# Fitting a minibinder to a DUF1064 domain

An exposed protein sheet poses a double chemical problem: its nonpolar side chains invite burial, while polar groups along its edges and loops need new partners when water is displaced. Our target, a bacterial DUF1064 domain-containing protein, presents such a surface to a 71-residue minibinder, which meets it with two helices and their connecting loop.

Target sequence: MTARHKFSAVRSQRGGQKFDSKLEAAYFDHLTGLMKAGEVVGFLRQVPFHLPGSVRYVCDFLVFWADGSCTFDDPKGMETAVYRAKMRQLQVLYPWAVVRSLTFKRKTWVAEIATTGGQDA

Starting binder: MTEKEIKEKEVKNFLKIIMRVVENNKGKPPPKDFDLEEFLEEVEEVLEIMMDYAGISKEQLDEYVEELKNE

The two are predicted to dock like this:
């Protein structure tokens, strides 16, 4: 039970200036509630990926679910052409990393898989 | 497959994912605001929870880590 405040302290120690910190903080609280409910075993924050051309992508959360699956959850939700290009590169280089884009609508988190390339049909 | 075998597989999958993330970033400059030591401390905390849930000893964990390093 002592590990709970470490996640909060890590967030605080990172200096407080975060793009979309309200949405990230809300998802952090959501995941904490899911841990209490036994649906999430644990999660990690700010998981980095190196992509070709010295491009970097940092995923806000890596979540380990009680069913043994994991997801890379990014609560920003906005998909630009640059973001989609990063997701296609990530899908090719790291197919084991399932990235989900998360938005919050009317008290509900809505997840969409970002690494499918979006338009692969 | 037994419940114990399922939980052991979950621990191994956790290790595989973590090792892949570490390997991807090994020997490269960290992203802004990333602290590898803090990340590994968080990994240890989650791993402890998973090991306790699965009934996995530290000795068994060391065996899994060695097995994965040789893949």
């Amino acid at each position: 039970m002592t590990a709970r405040h470490k996640f909060s302290a890590v967030r605080s120690q990172r200096g407080g200036q975060k793009f979309d910190s309200k949405l990230e903080a809300a998802y952090f609280d959501h995941l904490t509630g899911l841990m209490k409910a036994g649906e999430v075993v644990g999660f990690l924050r700010q998981v980095p990926f190196h992509l070709p051309g010295s491009v970097r992508y940092v995923c806000d959360f890596l979540v380990f679910w009680a069913d043994g699956s994991c997801t890379f959850d990014d609560p920003k939700g906005m998909e630009t052409a640059v973001y989609r290009a990063k997701m296609r590169q990530l899908q090719v280089l790291y197919p084991w990393a399932v990235v989900r884009s998360l938005t919050f609508k009317r008290k509900t988190w809505v997840a969409e898989i970002a690494t499918t390339g979006g338009q692969d049909a | 497959m037994t419940e114990k075998e399922i939980k052991e597989k979950e621990v191994k999958n956790f290790l595989k994912i973590i090792m892949r993330v570490v390997e991807n970033n090994k020997g490269k400059p960290p992203p802004k605001d990333f602290d590898l030591e803090e990340f590994l401390e968080e990994v240890e905390e989650v791993l402890e929870i998973m090991m306790d849930y699965a009934g996995i000893s530290k000795e068994q964990l060391d065996e899994y880590v060695e097995e994965l390093k040789n893949e």

All structures and binding outcomes here are computed, not measured. Each candidate mutates the running best, initially the starting binder. Residues belong to the binder unless marked as the target's.

## The helices and their connecting loop

Is Ile18→Tyr with Arg20→Val deleterious to binding?

Prediction: Yes, severely. In helix 1, Ile18 grazes target Leu44 and Leu62, while Arg20 rests on target Trp96. The mutant cannot be placed reliably, so contacts cannot tell us which mutation is responsible.

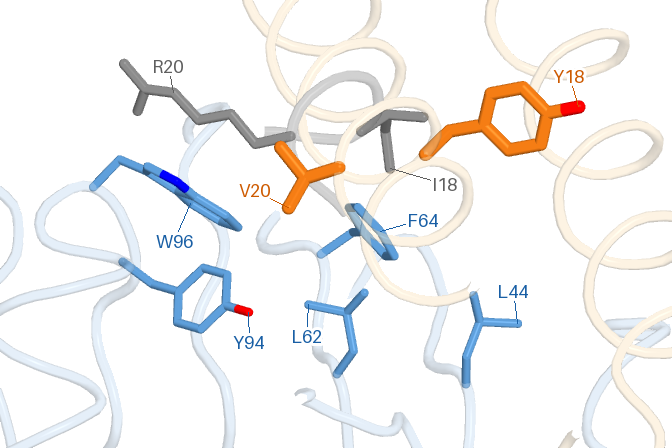
Ile18→Tyr and Arg20→Val near target Leu44, Leu62 and Trp96, with old side chains gray, new ones orange and target residues blue. Throughout, dashed lines are the polar contacts of just the one model drawn; the text counts only contacts that most of the models share.

Suppose we swap in Arg20→Ser and Glu41→Tyr. Is that an upgrade?

Prediction: No, more of a wash. Serine still touches target Trp96, and position 41 in helix 2 has no lasting partner either way. Ties leave the running best unchanged.

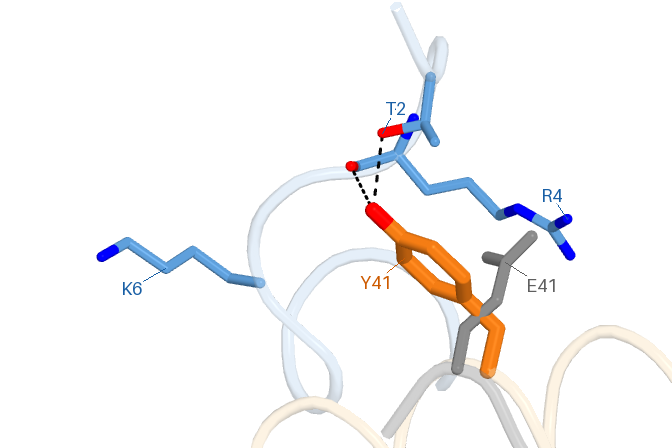
Glu41→Tyr near target Thr2, Arg4 and Lys6.

Is Ile18→Met with Glu38→Pro affinity-enhancing, affinity-reducing or neutral?

Prediction: Affinity-reducing. Methionine settles against target Leu44 and Leu62, while position 38 loses its faint touch on target Val10. Proline lacks a backbone NH and may disturb helix 2, outweighing the added packing.

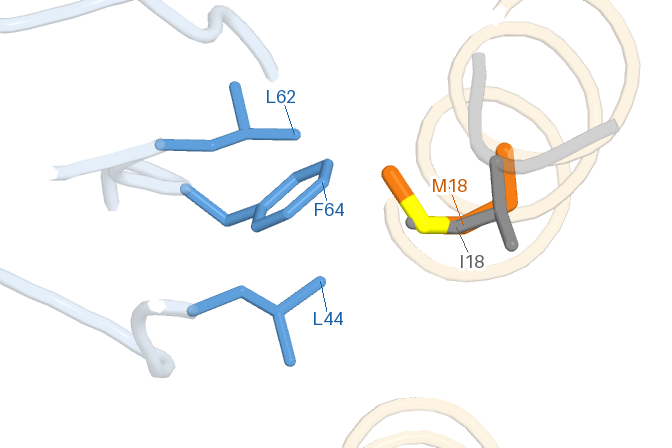
Ile18→Met near target Leu44, Leu62 and Phe64.

Does Glu10→Tyr with Phe34→Tyr outperform the running best?

Prediction: Yes, by a wide margin, and both mutations carry forward. Position 10 in helix 1 stays against target Gly68. In the loop, Tyr34 keeps its contact with target Pro48 and adds packing and a backbone hydrogen bond at target Gln46. The hydroxyl is a plausible cause, though this pair does not isolate it.

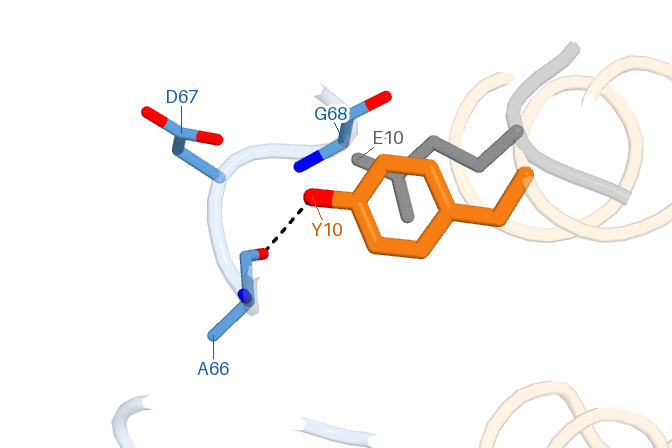
Glu10→Tyr near target Ala66, Asp67 and Gly68.

Would Phe39→Trp with Glu42→Arg raise or lower binding?

Prediction: Neither, most likely. Position 42 gives up its hydrogen bond to the backbone of target Arg45, while Trp39 gains one but leaves target Leu44. These helix 2 changes may cancel.

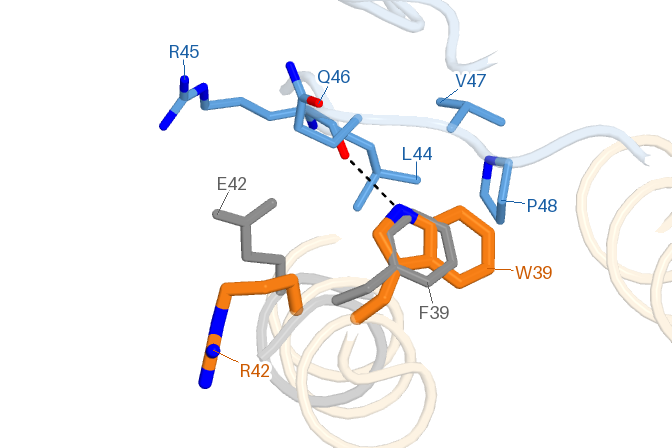
Phe39→Trp and Glu42→Arg along target Leu44 through Pro48.

Is Phe14→Tyr deleterious to binding?

Prediction: No, it is neutral. This helix 1 ring stays on target Phe64 and also reaches target Leu44, but its hydroxyl makes no hydrogen bond across the interface.

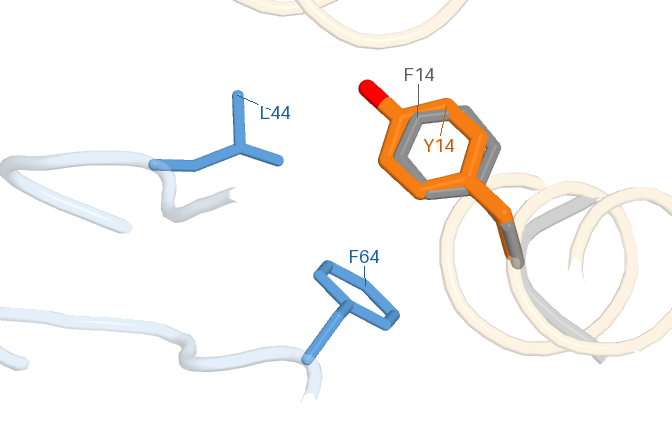
Phe14→Tyr near target Leu44 and Phe64.

Suppose we introduce Asn24→Asp and Tyr34→Phe. Is that an upgrade?

Prediction: No, a large downgrade. Asp24, late in helix 1, retains hydrogen bonds to target His50 and Tyr94 but no longer nestles against target Phe49 and His50. Phe34 loses target Gln46. The added charge, the missing hydroxyl or both could be costly.

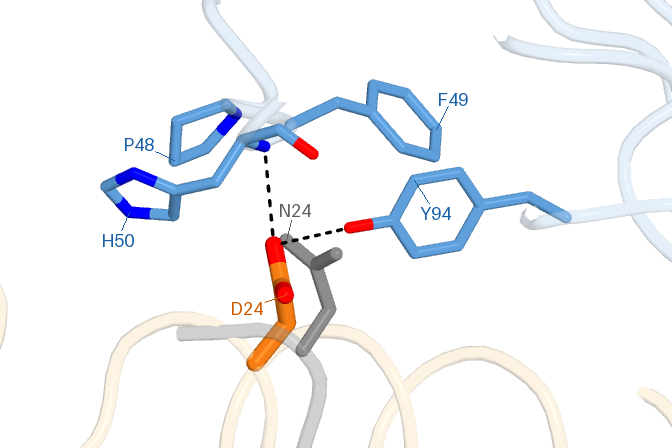
Asn24→Asp near target Phe49, His50 and Tyr94.

Would you classify Asp33→Ile as affinity-enhancing, affinity-reducing or neutral?

Prediction: Strongly affinity-reducing. Neither side chain holds a contact with the target, yet neighboring Tyr34 loses its hydrogen bond to target Gln46, and both Tyr34 and Phe39 leave target Pro48. Aspartate may help shape the loop that positions these rings.

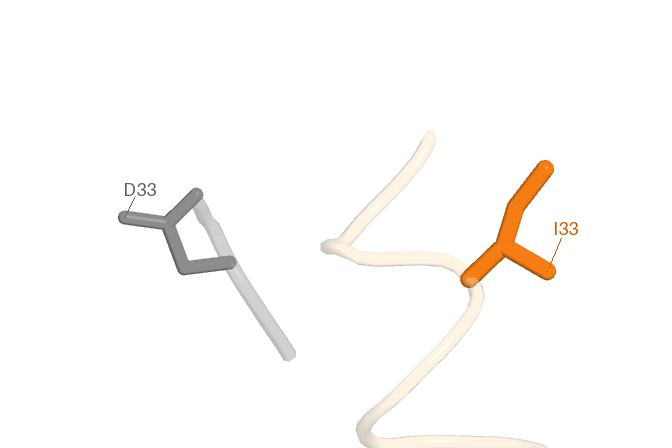
Asp33→Ile, with the old binder overlaid on the new pose and no target residue near enough to draw.

## Helix 1 and the loop at opposite ends of the site

Does Tyr10→Arg outperform the running best?

Prediction: Yes, and Arg10 carries forward. Where tyrosine leans on target Gly68, arginine reaches target Val41 and Ala66, hydrogen-bonding to the latter's backbone. A long, flexible donor seems suited to this target loop's carbonyls.

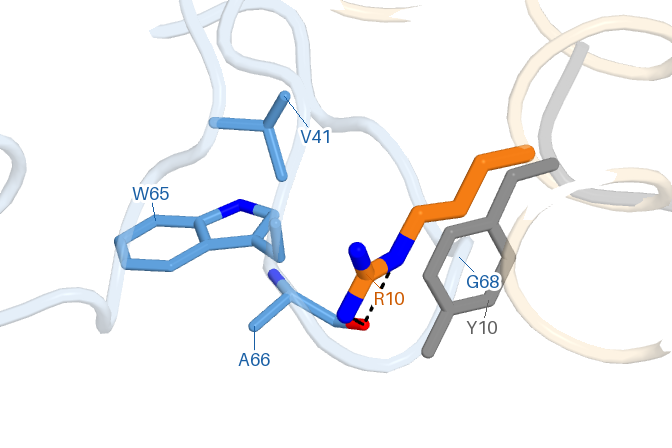
Tyr10→Arg near target Val41, Ala66 and Gly68, with the old binder overlaid on the new pose.

Would Tyr34→Phe alone raise or lower binding?

Prediction: Lower it, most likely. The ring stays on target Pro48 but loses its packing and hydrogen bond at target Gln46, and Phe39 slips off target Pro48. Only the hydroxyl is removed, which isolates its contribution.

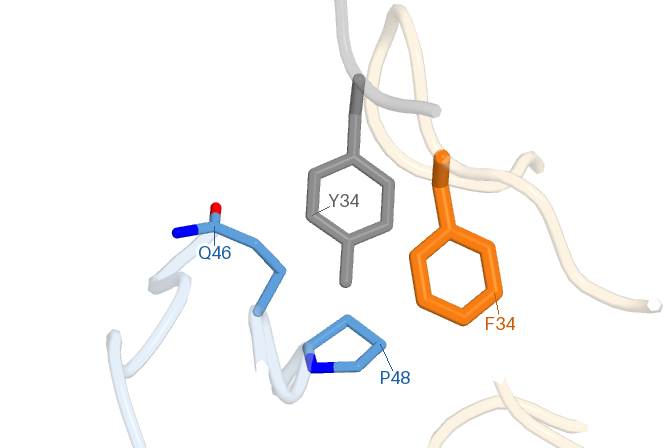
Tyr34→Phe near target Gln46 and Pro48.

Is Pro31→Trp with Lys32→His deleterious?

Prediction: Yes, severely. Pro31 fits against target Pro48, Arg56 and Val58, whereas tryptophan keeps only the first. Position 32 has no steady partner either way. The binder shifts and Tyr34 loses target Gln46, suggesting that compact, rigid proline helps seat the loop.

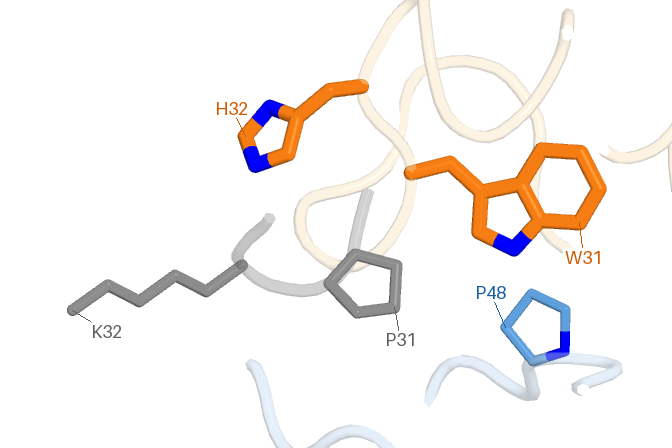
Pro31→Trp and Lys32→His near target Pro48, with the old binder overlaid on the new pose.

Suppose we swap in Asn25→Gly and Glu37→Lys. Is that an upgrade?

Prediction: No, a downgrade. At the end of helix 1, Asn25 touches target Pro48 and hydrogen-bonds to its backbone, while glycine merely brushes target His50. That loss is the likelier cause, since neither residue at 37 steadily engages the target.

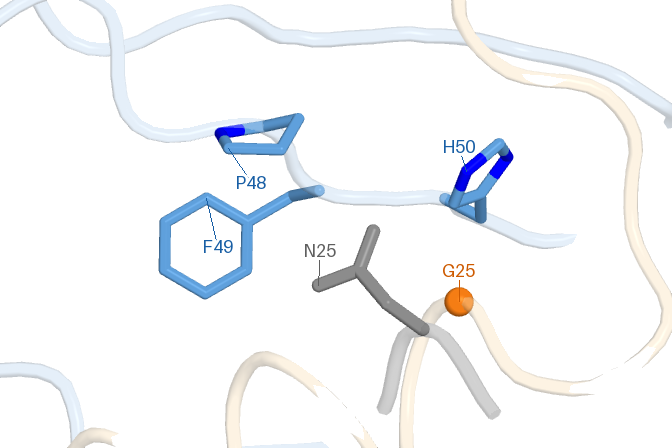
Asn25→Gly near target Pro48, Phe49 and His50.

## The sheet face and its rim

Is Phe14→Tyr with Tyr53→Phe affinity-enhancing, affinity-reducing or neutral?

Prediction: Affinity-enhancing, and both carry forward. Beyond target Phe64, Tyr14 now touches target Val41, Gly68 and Cys70 and hydrogen-bonds to the backbone of target Trp65. In helix 2, Phe53 meets target Val41 where tyrosine has no steady partner. Because Phe14→Tyr alone is neutral in the earlier candidate, any benefit from it may depend on Phe53 or Arg10.

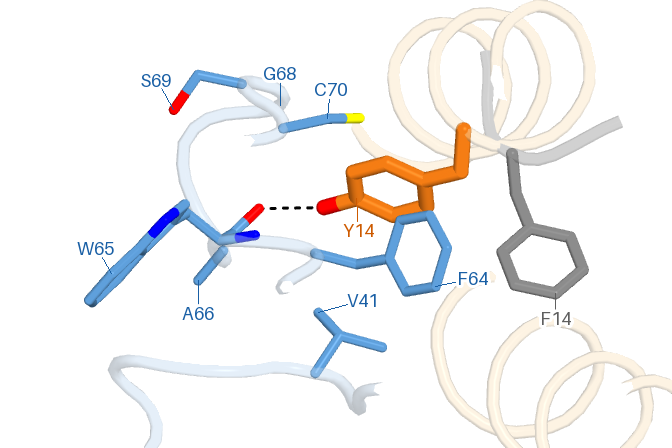
Phe14→Tyr near target Val41, Phe64, Trp65 and Cys70.

Does Val43→Asp with Phe53→Val outperform the running best?

Prediction: No, it underperforms badly. Asp43 scarcely reaches target Leu44, which Val43 covers, and the shorter Val53 loses target Val41. Both mutations strip nonpolar contact from helix 2, so either could contribute.

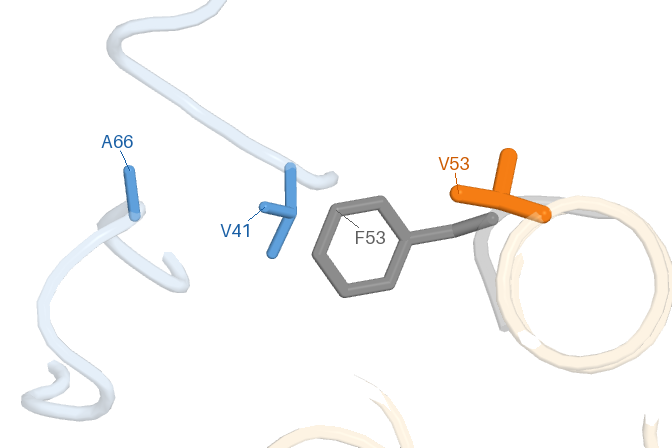
Phe53→Val near target Val41 and Ala66.

Would Arg10→Lys with Val46→Asp raise or lower binding?

Prediction: Neither, most likely. Lysine keeps the backbone hydrogen bond to target Ala66 but not to target Asp67. In helix 2, Asp46 stays on target Leu44 and trades packing against target Gly42 and Phe64 for a backbone hydrogen bond to target Phe43, which may compensate.

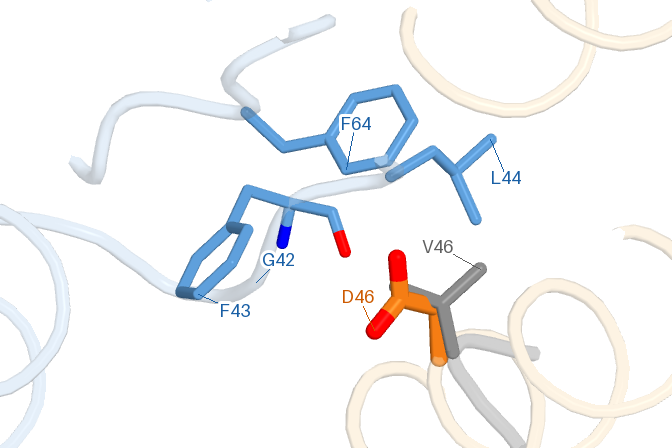
Val46→Asp near target Gly42, Phe43, Leu44 and Phe64.

Is Tyr34→Trp deleterious to binding?

Prediction: No, it is neutral. Tryptophan still covers target Pro48 and hydrogen-bonds to the backbone of target Gln46. Its indole NH apparently substitutes for the hydroxyl, supplying the donor that phenylalanine lacks.

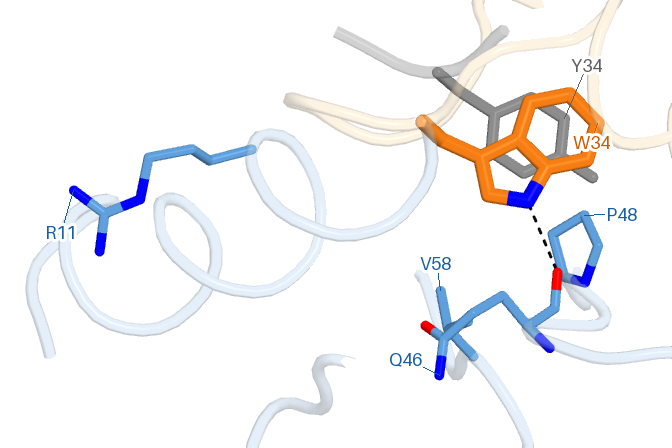
Tyr34→Trp near target Arg11, Gln46, Pro48 and Val58.

Suppose we introduce Arg20→Lys and Lys28→Val. Is that an upgrade?

Prediction: No, a wash. Position 20 still rests on target Trp96 and loop position 28 on target His50, suggesting that these contacts tolerate different side chains.

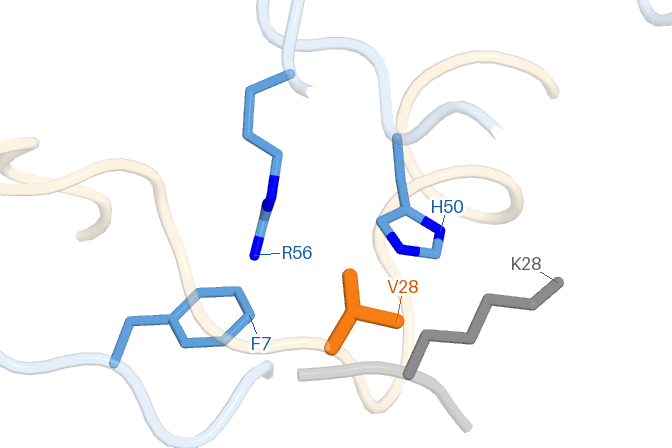
Lys28→Val near target Phe7, His50 and Arg56.

## The whole interface

The overall best carries Glu10→Arg, Phe14→Tyr, Phe34→Tyr and Tyr53→Phe. It is predicted to bind far better than the starting design, with a confidently modelled interface.

Final binder: MTEKEIKEKRVKNYLKIIMRVVENNKGKPPPKDYDLEEFLEEVEEVLEIMMDFAGISKEQLDEYVEELKNE

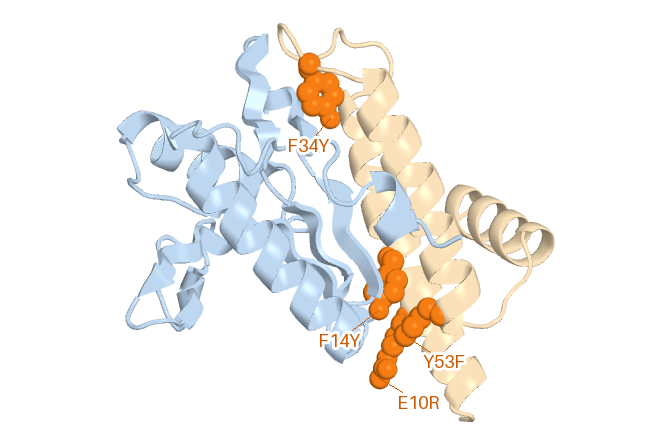
The final complex, with the target pale blue, the binder pale orange and side chains that differ from the start as orange spheres.

The predictions favor a nonpolar core bordered by hydrogen bonds to the target's backbone. Ile17, Val21, Phe39 and Val43 cover the sheet, and Tyr14 and Phe53, favored as a pair, meet target Val41. The clearest preference is at position 34: an aromatic donor, tyrosine or tryptophan, spanning target Gln46 and Pro48. Position 10 favors a long donor such as arginine near target Ala66, while Asn24 and Asn25 supply neutral amides beside target Pro48 through His50.

Positions 20, 28 and 41 appear tolerant, and position 46 accepts aspartate in a candidate where it finds a backbone partner. The predictions disfavor isoleucine in place of Asp33, even without direct target contact. With less certainty, because the mutations come in pairs, they also argue against tyrosine at 18, glycine at 25, bulk in place of Pro31, proline at 38, aspartate at 24 or 43, and a small side chain at 53.